A protein surface that mixes oily side chains with acids and bases poses an awkward problem. A binder gains by hiding the oily groups from water, but it pays for every charge or hydrogen-bonding group that it buries without a partner. Our target, a carrier domain-containing protein from Actinomycetes, presents such a mixture, with leucines, alanine and tryptophan lying among aspartates and an arginine on a largely helical site.

The target sequence is: MVSGPTELEHVLTRLEILLNDVWDQRPAGAATSATAPLVSLGVDSLTLALLLDKVGREFHIDWTADTPPGAASSLRSIADLVLRRDGGGATAAEA

The starting binder is this nanobody: DVQLQASGGGSVQAGGSLRLSCVASQNLDGDYEIGWYRQVPGSQRERVALIKGRIIGYAGSVEGRFTISRDNAKNSIYLQMNNLKPEDSAVYYCRAKLRGTYWGQGTQVTVSS

Folding the sequences together gives this model.
């Protein structure tokens, strides 16, 4: 069983809220695309670092044990990572 | 309380390099969020670089030119600043945050054109 679109939408909404909390110099009027690389939206690596710290706290991801996403990541790719760690694992028999 | 002592500022010509150091009164390994900030008179203090565990980040204006690092054995945090520009002129502060937030005294960086 994979997470439905509603769980993805919920995680994306949380990521947008967390990003807004840390994004000091967000361009005025810019719409946030969930699939665009964060660097292309004007998110510098410092803002990404602050976002990842909050994501790790909220979704219980230990970045000291895992390689954190880079600036080429999107909110969607981060959400996919969150969903794999939160709800995955039970069906990981393919290896 | 964590006490922080920043040093290494000075005057350089554009294109030059400086290395800032920040010595902490105690070990900063673990979950401390450690960073460098800078302030130009009349403006808010702005974030420059941050390190927490394996997470490292830079303001877009300094990315590729500045490098944050730490030496836990010396309780020290560094900011290597290369290819300096006049707009990098500011007072630079180190900061450590865990439960409380602790600031170093500033060190002046002046870059002349």
């Amino acid at each position: 069983m994979v997470s439905g679109p509603t769980e993805l939408e919920h995680v994306l909404t949380r990521l947008e809220i967390l990003l807004n909390d840390v994004w000091d110099q967000r361009p005025a009027g810019a719409a946030t695309s969930a699939t665009a690389p964060l660097v292309s939206l004007g998110v510098d690596s410092l803002t990404l670092a602050l976002l990842l710290d909050k994501v790790g706290r909220e979704f219980h991801i230990d970045w000291t044990a895992d390689t954190p996403p880079g600036a080429a990541s999107s909110l969607r790719s981060i959400a996919d990572l969150v969903l794999r760690r939160d709800g995955g694992g039970a069906t990981a028999a393919e290896a | 309380d964590v006490q922080l002592q920043a040093s290494g500022g000075g005057s350089v010509q554009a294109g030059g390099s400086l290395r800032l150091s920040c010595v902490a009164s105690q070990n900063l390994d673990g979950d401390y969020e450690i960073g460098w900030y800078r302030q130009v008179p009349g403006s808010q203090r702005e974030r420059v670089a941050l390190i927490k565990g394996r997470i490292i980040g830079y303001a877009g204006s300094v990315e590729g030119r500045f490098t944050i690092s730490r030496d836990n054995a010396k309780n020290s945090i560094y900011l290597q600043m290369n290819n300096l520009k006049p707009e990098d002129s500011a007072v630079y502060y180190c900061r450590a945050k865990l439960r409380g937030t602790y600031w170093g005294q500033g060190t002046q960086v002046t870059v002349s054109s």

Every structure and binding outcome here comes from computation, and nothing has been measured. Residues are numbered sequentially along each chain, without an antibody numbering scheme. Each candidate makes one or more swaps in the working design, meaning the best design so far.

In the starting model, the nanobody relies mostly on CDR2, the second of its three binding loops. Its Leu50 and Ile55 cover nonpolar surface, Lys52 pairs with target Asp53, and the backbone of Tyr58 hydrogen-bonds to target Ser45 and Leu46. From the framework, Arg47 forms a salt bridge with target Asp24.

The first candidate, I56L/G57T/Y58L, is predicted to be far worse than the starting design. Before these CDR2 swaps, binder Ile56 and Gly57 graze the target around Ser45 and Ala49, next to the backbone hydrogen bonds of Tyr58. Afterward, the model finds no reliable way to dock the binder. A close backbone fit may have been disturbed, but any of the three swaps could be responsible.

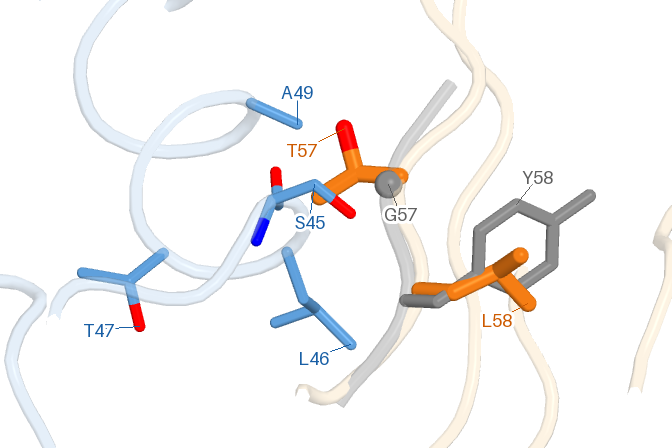
G57T and Y58L are laid onto the earlier pose near target Ser45, Leu46, Thr47 and Ala49, with old side chains gray, new ones orange and target residues blue. Throughout, dashed lines are the polar contacts of just the one model drawn; the text goes by what most predictions agree on, which may be fewer bonds.

With I55V/A59Y, the binder is expected to hold the target far less firmly. Its Ile55 rests against target Ala49, Leu52, Trp63 and Pro68, while Ala59 just reaches target Asp44 and Leu46. Valine shortens the first side chain and tyrosine greatly enlarges the second, so either lost packing or crowding could explain why no convincing complex emerges.

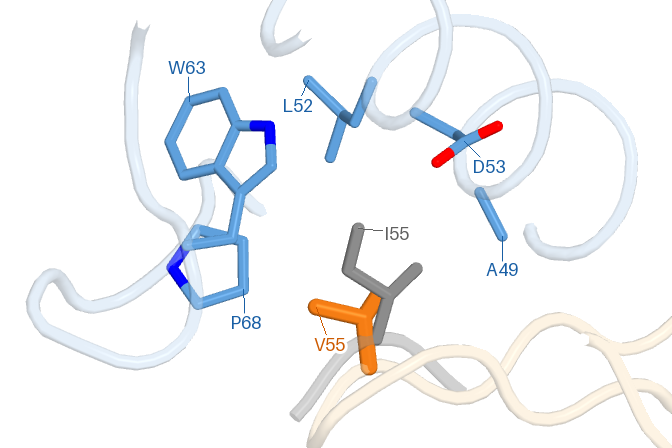
I55V is laid onto the earlier pose beside target Ala49, Leu52, Trp63 and Pro68.

Swapping in G53A/I56P gives a stronger predicted binder, which becomes the working design. Binder Gly53 has no steady contact, whereas alanine brushes target Asp53 and Thr64. Proline keeps the light touch of Ile56 on target Ala49 but not on Ser45.

Elsewhere, binder Glu33 loses an unfavorable approach to target Asp53, Lys52 loses its salt bridge to that residue, and Arg47 comes off target Leu50. Both swaps restrict backbone motion and may steady CDR2, though their effects cannot be separated.

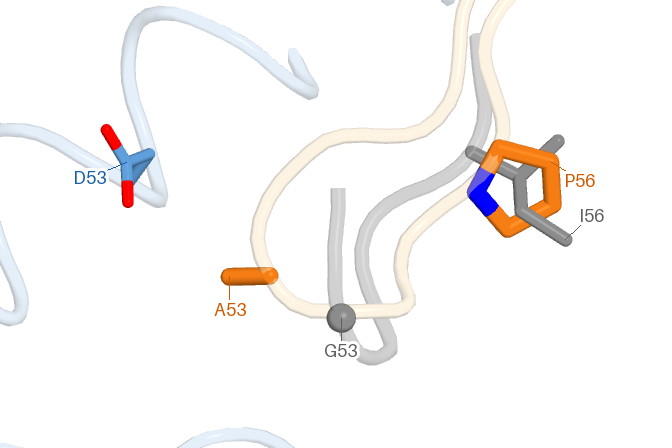
G53A and I56P appear near target Asp53, with the old binder laid onto the new pose.

Against the working design, R54A is computed to be about equivalent and is not kept. In CDR2, Arg54 hydrogen-bonds to target Thr64 and lies against it, while alanine only skims it. The arginine's contacts seem to bring little net benefit, perhaps because water serves the threonine about as well.

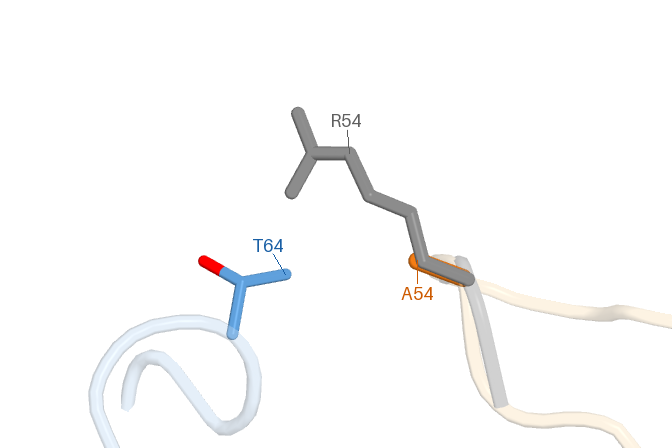
R54A is shown beside target Thr64.

With E33V/K52R, the modelled grip is much weaker. Binder Glu33, in CDR1, lightly touches target Leu50, and Lys52 lies against target Asp53, close to the like charge of target Arg57. The candidate has no dependable pose. Arginine keeps a positive charge here and adds bulk, but removing the glutamate may matter too.

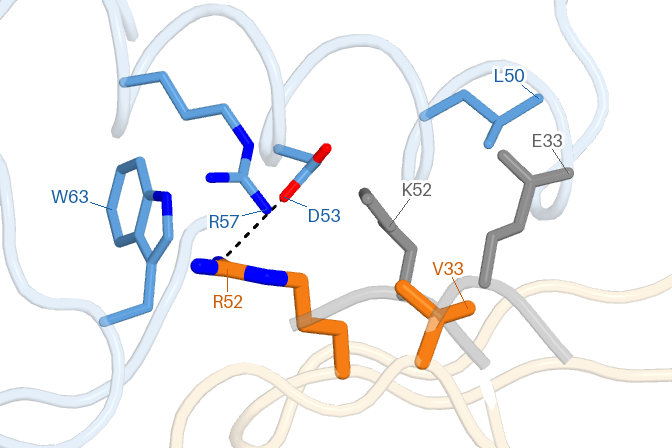
K52R and E33V are shown with target Leu50, Asp53, Arg57 and Trp63.

Introducing L50R/K52E leaves a far weaker predicted binder, with no trustworthy placement on the target. The binder's Leu50 normally nestles against the target's Leu46 and Leu50, an unwelcoming place for arginine's charge. Glutamate at binder position 52 might suit target Arg57, but it would also face the negative Asp53. Either swap could be costly.

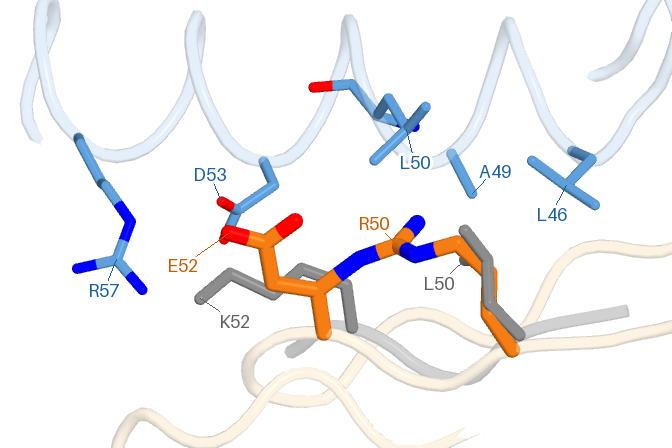
L50R and K52E are shown with target Leu46, Ala49, Leu50, Asp53 and Arg57.

The candidate I34L comes out about level with the working design in the prediction. Neither isoleucine nor leucine at this CDR1 position makes steady contact with the target, so a conservative swap plausibly goes unnoticed at the interface. Ile34 stays.

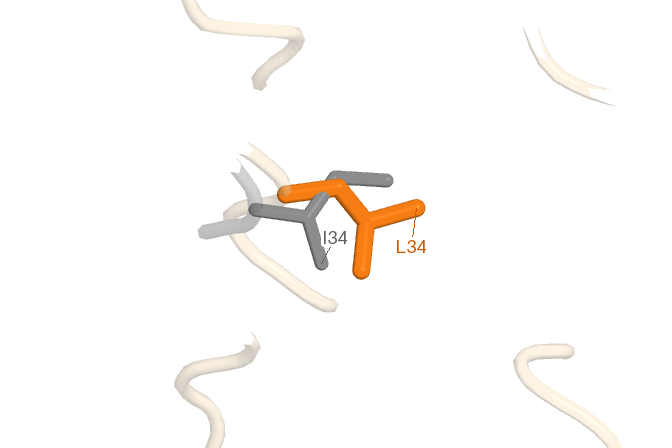
I34L is shown with no target residue close enough to draw.

With K52Y, the binder is predicted to hold on far less firmly. Tyrosine still lies against target Asp53, adds a hydrogen bond to it and removes the positive charge near target Arg57. Binder Arg47 also regains target Leu50.

However, a salt bridge between binder Asp31 and target Arg57 disappears, as does the packing of Arg47 against target Asp24 and of Ile55 against target Ala49. The large ring may win its local hydrogen bond at the expense of the wider fit.

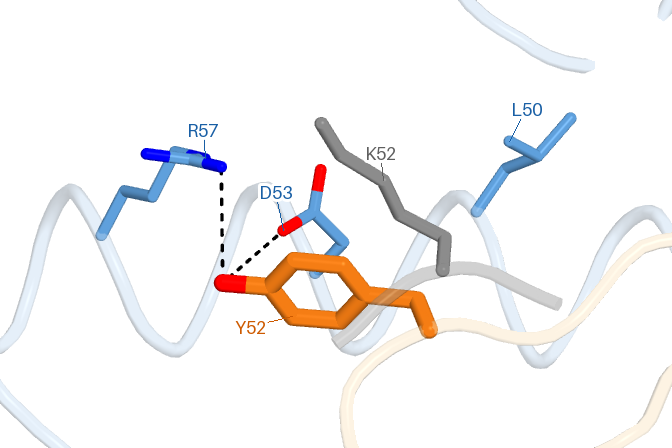
K52Y is shown with target Leu50, Asp53 and Arg57.

Swapping in G57I makes for a much weaker computed binder that cannot be placed with confidence. Binder Gly57 sits lightly against target Ser45, Leu46 and Ala49, right beside the hydrogen-bonded backbone of Tyr58. This swap stands alone, so the loss belongs to position 57. There is probably no room for a branched side chain, or the backbone needs a shape that favors glycine.

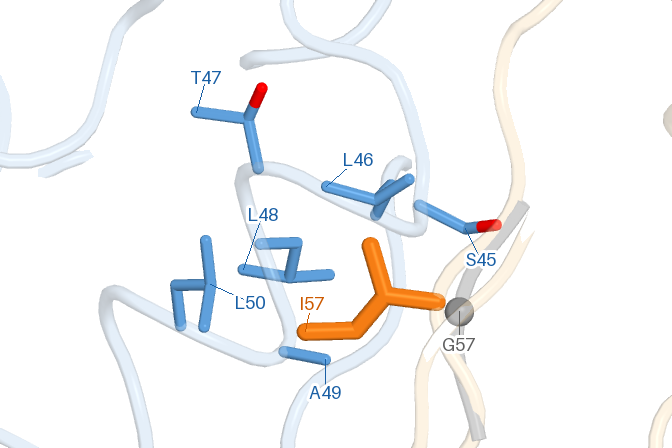
G57I is laid onto the earlier pose beside the target stretch from Ser45 to Leu50.

Compared with the working design, L50V/R54E/I55L is predicted to be better, and all three CDR2 swaps carry forward. Binder Val50 keeps the contacts with target Leu46 and Leu50. Glu54 gives up arginine's hydrogen bond and only grazes target Thr64. Leu55 leans on target Trp63, where isoleucine also reaches Ala49 and Leu52, and binder Glu33 now settles against target Leu50. These contacts do not readily explain the gain, and no single swap can claim it.

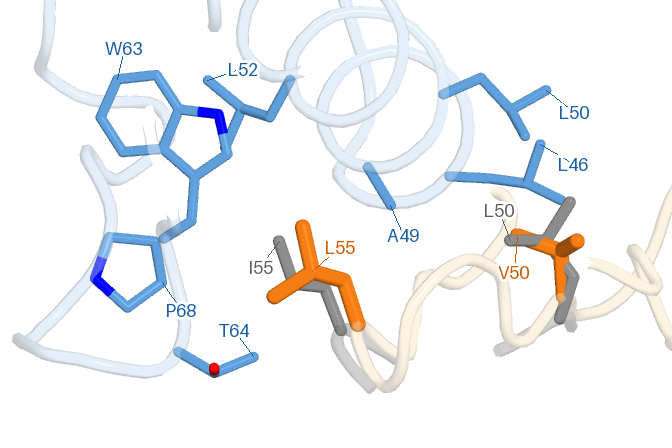
I55L and L50V are shown with target Leu46, Ala49, Leu50, Leu52 and Trp63.

With Y58F, the binder is expected to hold the target about as firmly, and Tyr58 stays. Phenylalanine keeps backbone hydrogen bonds to target Ser45 and Leu46, although the one to the backbone of Ser45 drops out. The tyrosine hydroxyl appears dispensable, which fits a residue that bonds through its main chain.

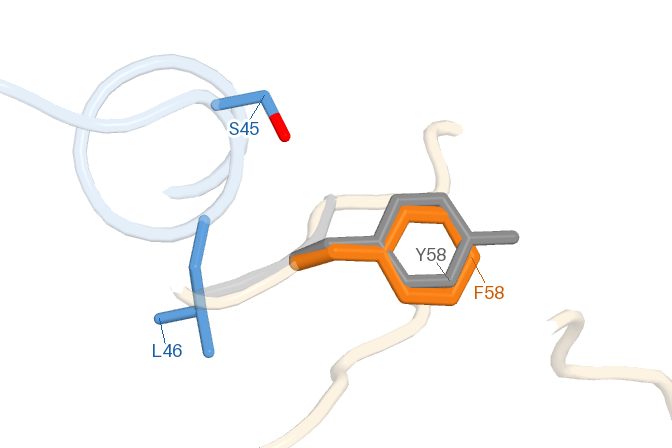
Y58F is shown beside target Ser45 and Leu46.

Introducing K52V yields a stronger predicted binder and a new working design. Lysine contacts target Asp53 while holding its charge near target Arg57. Valine keeps the Asp53 contact, removes that repulsion and also fits against target Ala49 and Leu50. Tyrosine removes the charge too, so valine's advantage probably depends on its compact, nonpolar shape.

Nearby, binder Glu54 settles onto target Thr64. Val50 loses target Leu50, and Tyr58 loses its bond to the backbone of target Ser45, costs that are apparently affordable.

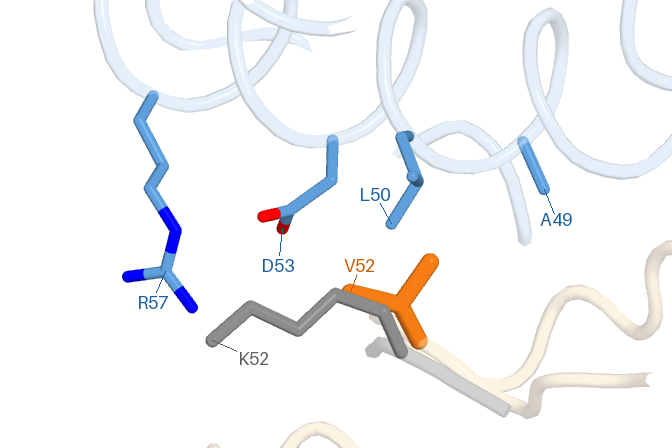
K52V is shown with target Ala49, Leu50, Asp53 and Arg57.

Set against this working design, V52R/L55I/L98D is computed to be far worse. Binder Arg52 gains a salt bridge to target Asp53, but it gives up valine's nonpolar contacts and approaches target Arg57. Leu55, which by now touches target Leu52, Trp63 and Pro68, becomes an isoleucine touching Ala49 and Trp63. Position 98 in CDR3 has no steady contact either way. Arginine is a reasonable suspect, though it is not tested alone.

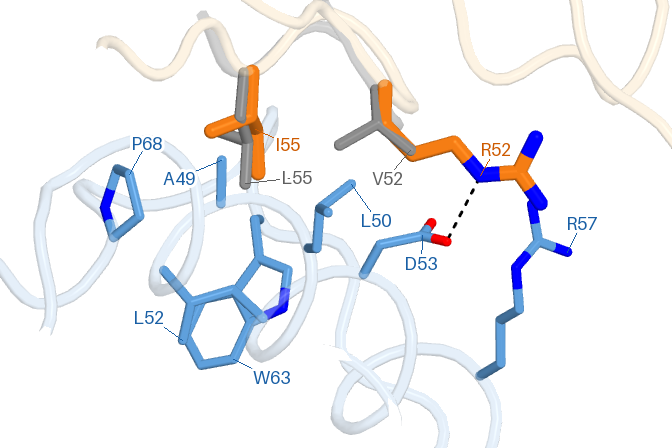
V52R and L55I are shown with target Ala49, Leu50, Leu52, Asp53, Arg57, Trp63 and Pro68.

With E33K/E54R/G57A, the predicted hold is far looser, and no clear binding pose remains. The swaps replace binder Glu33, which rests on target Leu50, and Glu54, which rests on target Thr64, with positive residues. They also add a methyl group where Gly57 meets the target helix. Repulsion from target Arg57 and crowding at the glycine are both possible causes.

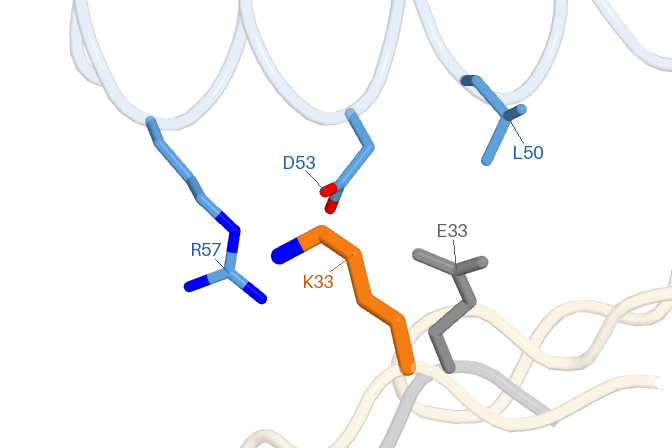
E33K is shown with target Leu50, Asp53 and Arg57.

Swapping in Y58D is expected to leave a far weaker binder, and its position on the target becomes uncertain. Tyr58 bonds to target Ser45 and Leu46 through backbone atoms that aspartate also has, so the side chain must matter in another way. Since phenylalanine is tolerated, the ring may support the local structure, or a new negative charge may be unwelcome near target Asp44.

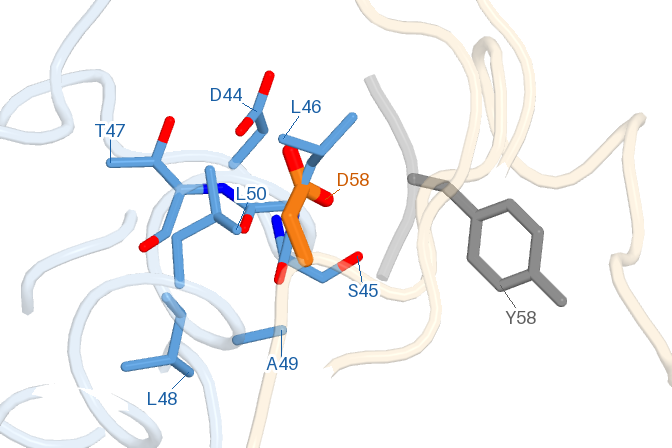
Y58D is laid onto the earlier pose beside the target stretch from Asp44 to Leu50.

Relative to the working design, L55M/Y58Q/A59H is predicted to be much worse, without a credible docked structure. Flexible methionine replaces the leucine against target Leu52, Trp63 and Pro68. Glutamine removes the ring at binder position 58, and histidine adds bulk near target Asp44 and Leu46. Ring loss fits the earlier results but is not isolated here.

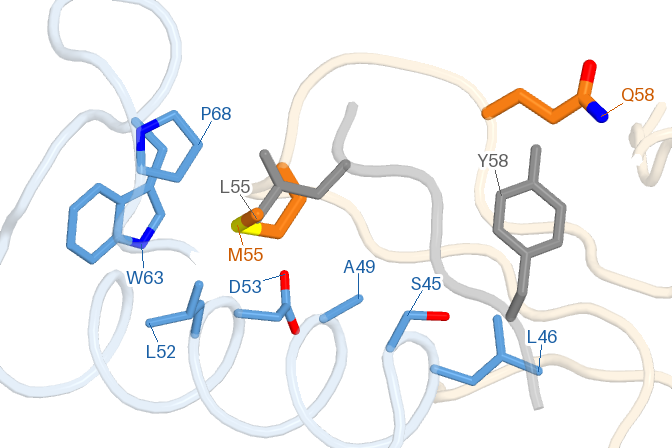
L55M and Y58Q are shown with target Ser45, Leu46, Leu52, Trp63 and Pro68.

With E54K/G57K/A59T, the binder is modelled as holding far less firmly, and it finds no settled pose. The swaps reverse the charge beside target Thr64 and enlarge two small binder residues that skim the target around Leu46. Given the G57I result, losing the glycine could be enough, although the other swaps may contribute.

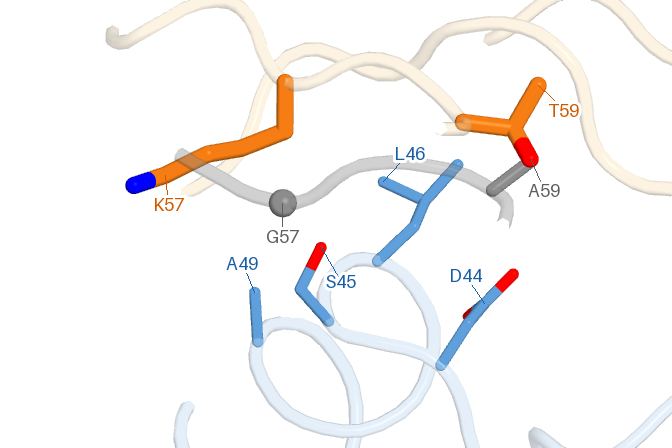
G57K and A59T are shown with target Asp44, Ser45, Leu46 and Ala49.

The best design overall carries L50V/K52V/G53A/R54E/I55L/I56P, all in CDR2. It is predicted to bind far better than the starting nanobody, with moderate confidence in the modelled interface.

Its sequence is: DVQLQASGGGSVQAGGSLRLSCVASQNLDGDYEIGWYRQVPGSQRERVAVIVAELPGYAGSVEGRFTISRDNAKNSIYLQMNNLKPEDSAVYYCRAKLRGTYWGQGTQVTVSS

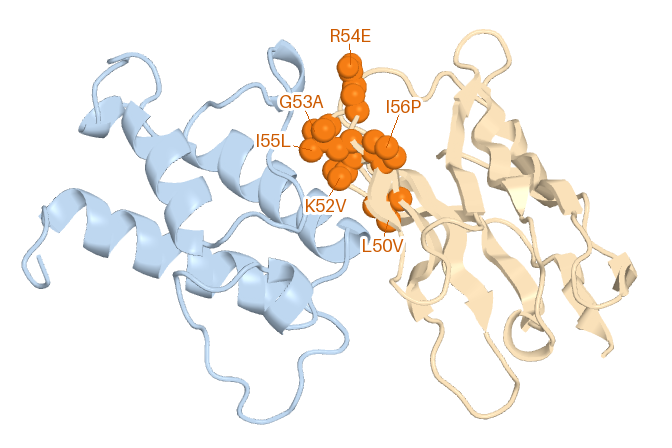
The whole final complex shows the target in pale blue and the binder in pale orange, with side chains that differ from the start as orange spheres.

The predictions favor a binder that meets this target's helical face with modest nonpolar side chains. Binder Val50 covers target Leu46, Val52 fits against target Ala49, Leu50 and Asp53, and Leu55 reaches target Leu52, Trp63 and Pro68. The evidence is clearest at position 52, where valine beats lysine and tyrosine does far worse. Binder Ala53 and Pro56 are favored as a pair, while position 54 does not need its arginine.

Polar contacts surround that patch. The backbones of binder Tyr58 and Gly60 bond to the target stretch from Asp44 to Leu46, an arrangement that seems to prefer glycine at binder position 57 and an aromatic ring at 58. Binder Arg47 pairs with target Asp24 and bonds to the backbone of target Val22, Asp31 pairs with target Arg57, and Glu63 bonds to target Ser45, though none of these three is tested by a swap.

The predictions argue against bulk at binder positions 52 and 57 and against trading the ring at 58 for aspartate. More tentatively, since these swaps only appear in combinations, they disfavor a charge at 50, a larger residue at 59 and the loss of Glu33. They also give no reason to chase a hydrogen bond or salt bridge to target Asp53 at the cost of the nonpolar fit around it.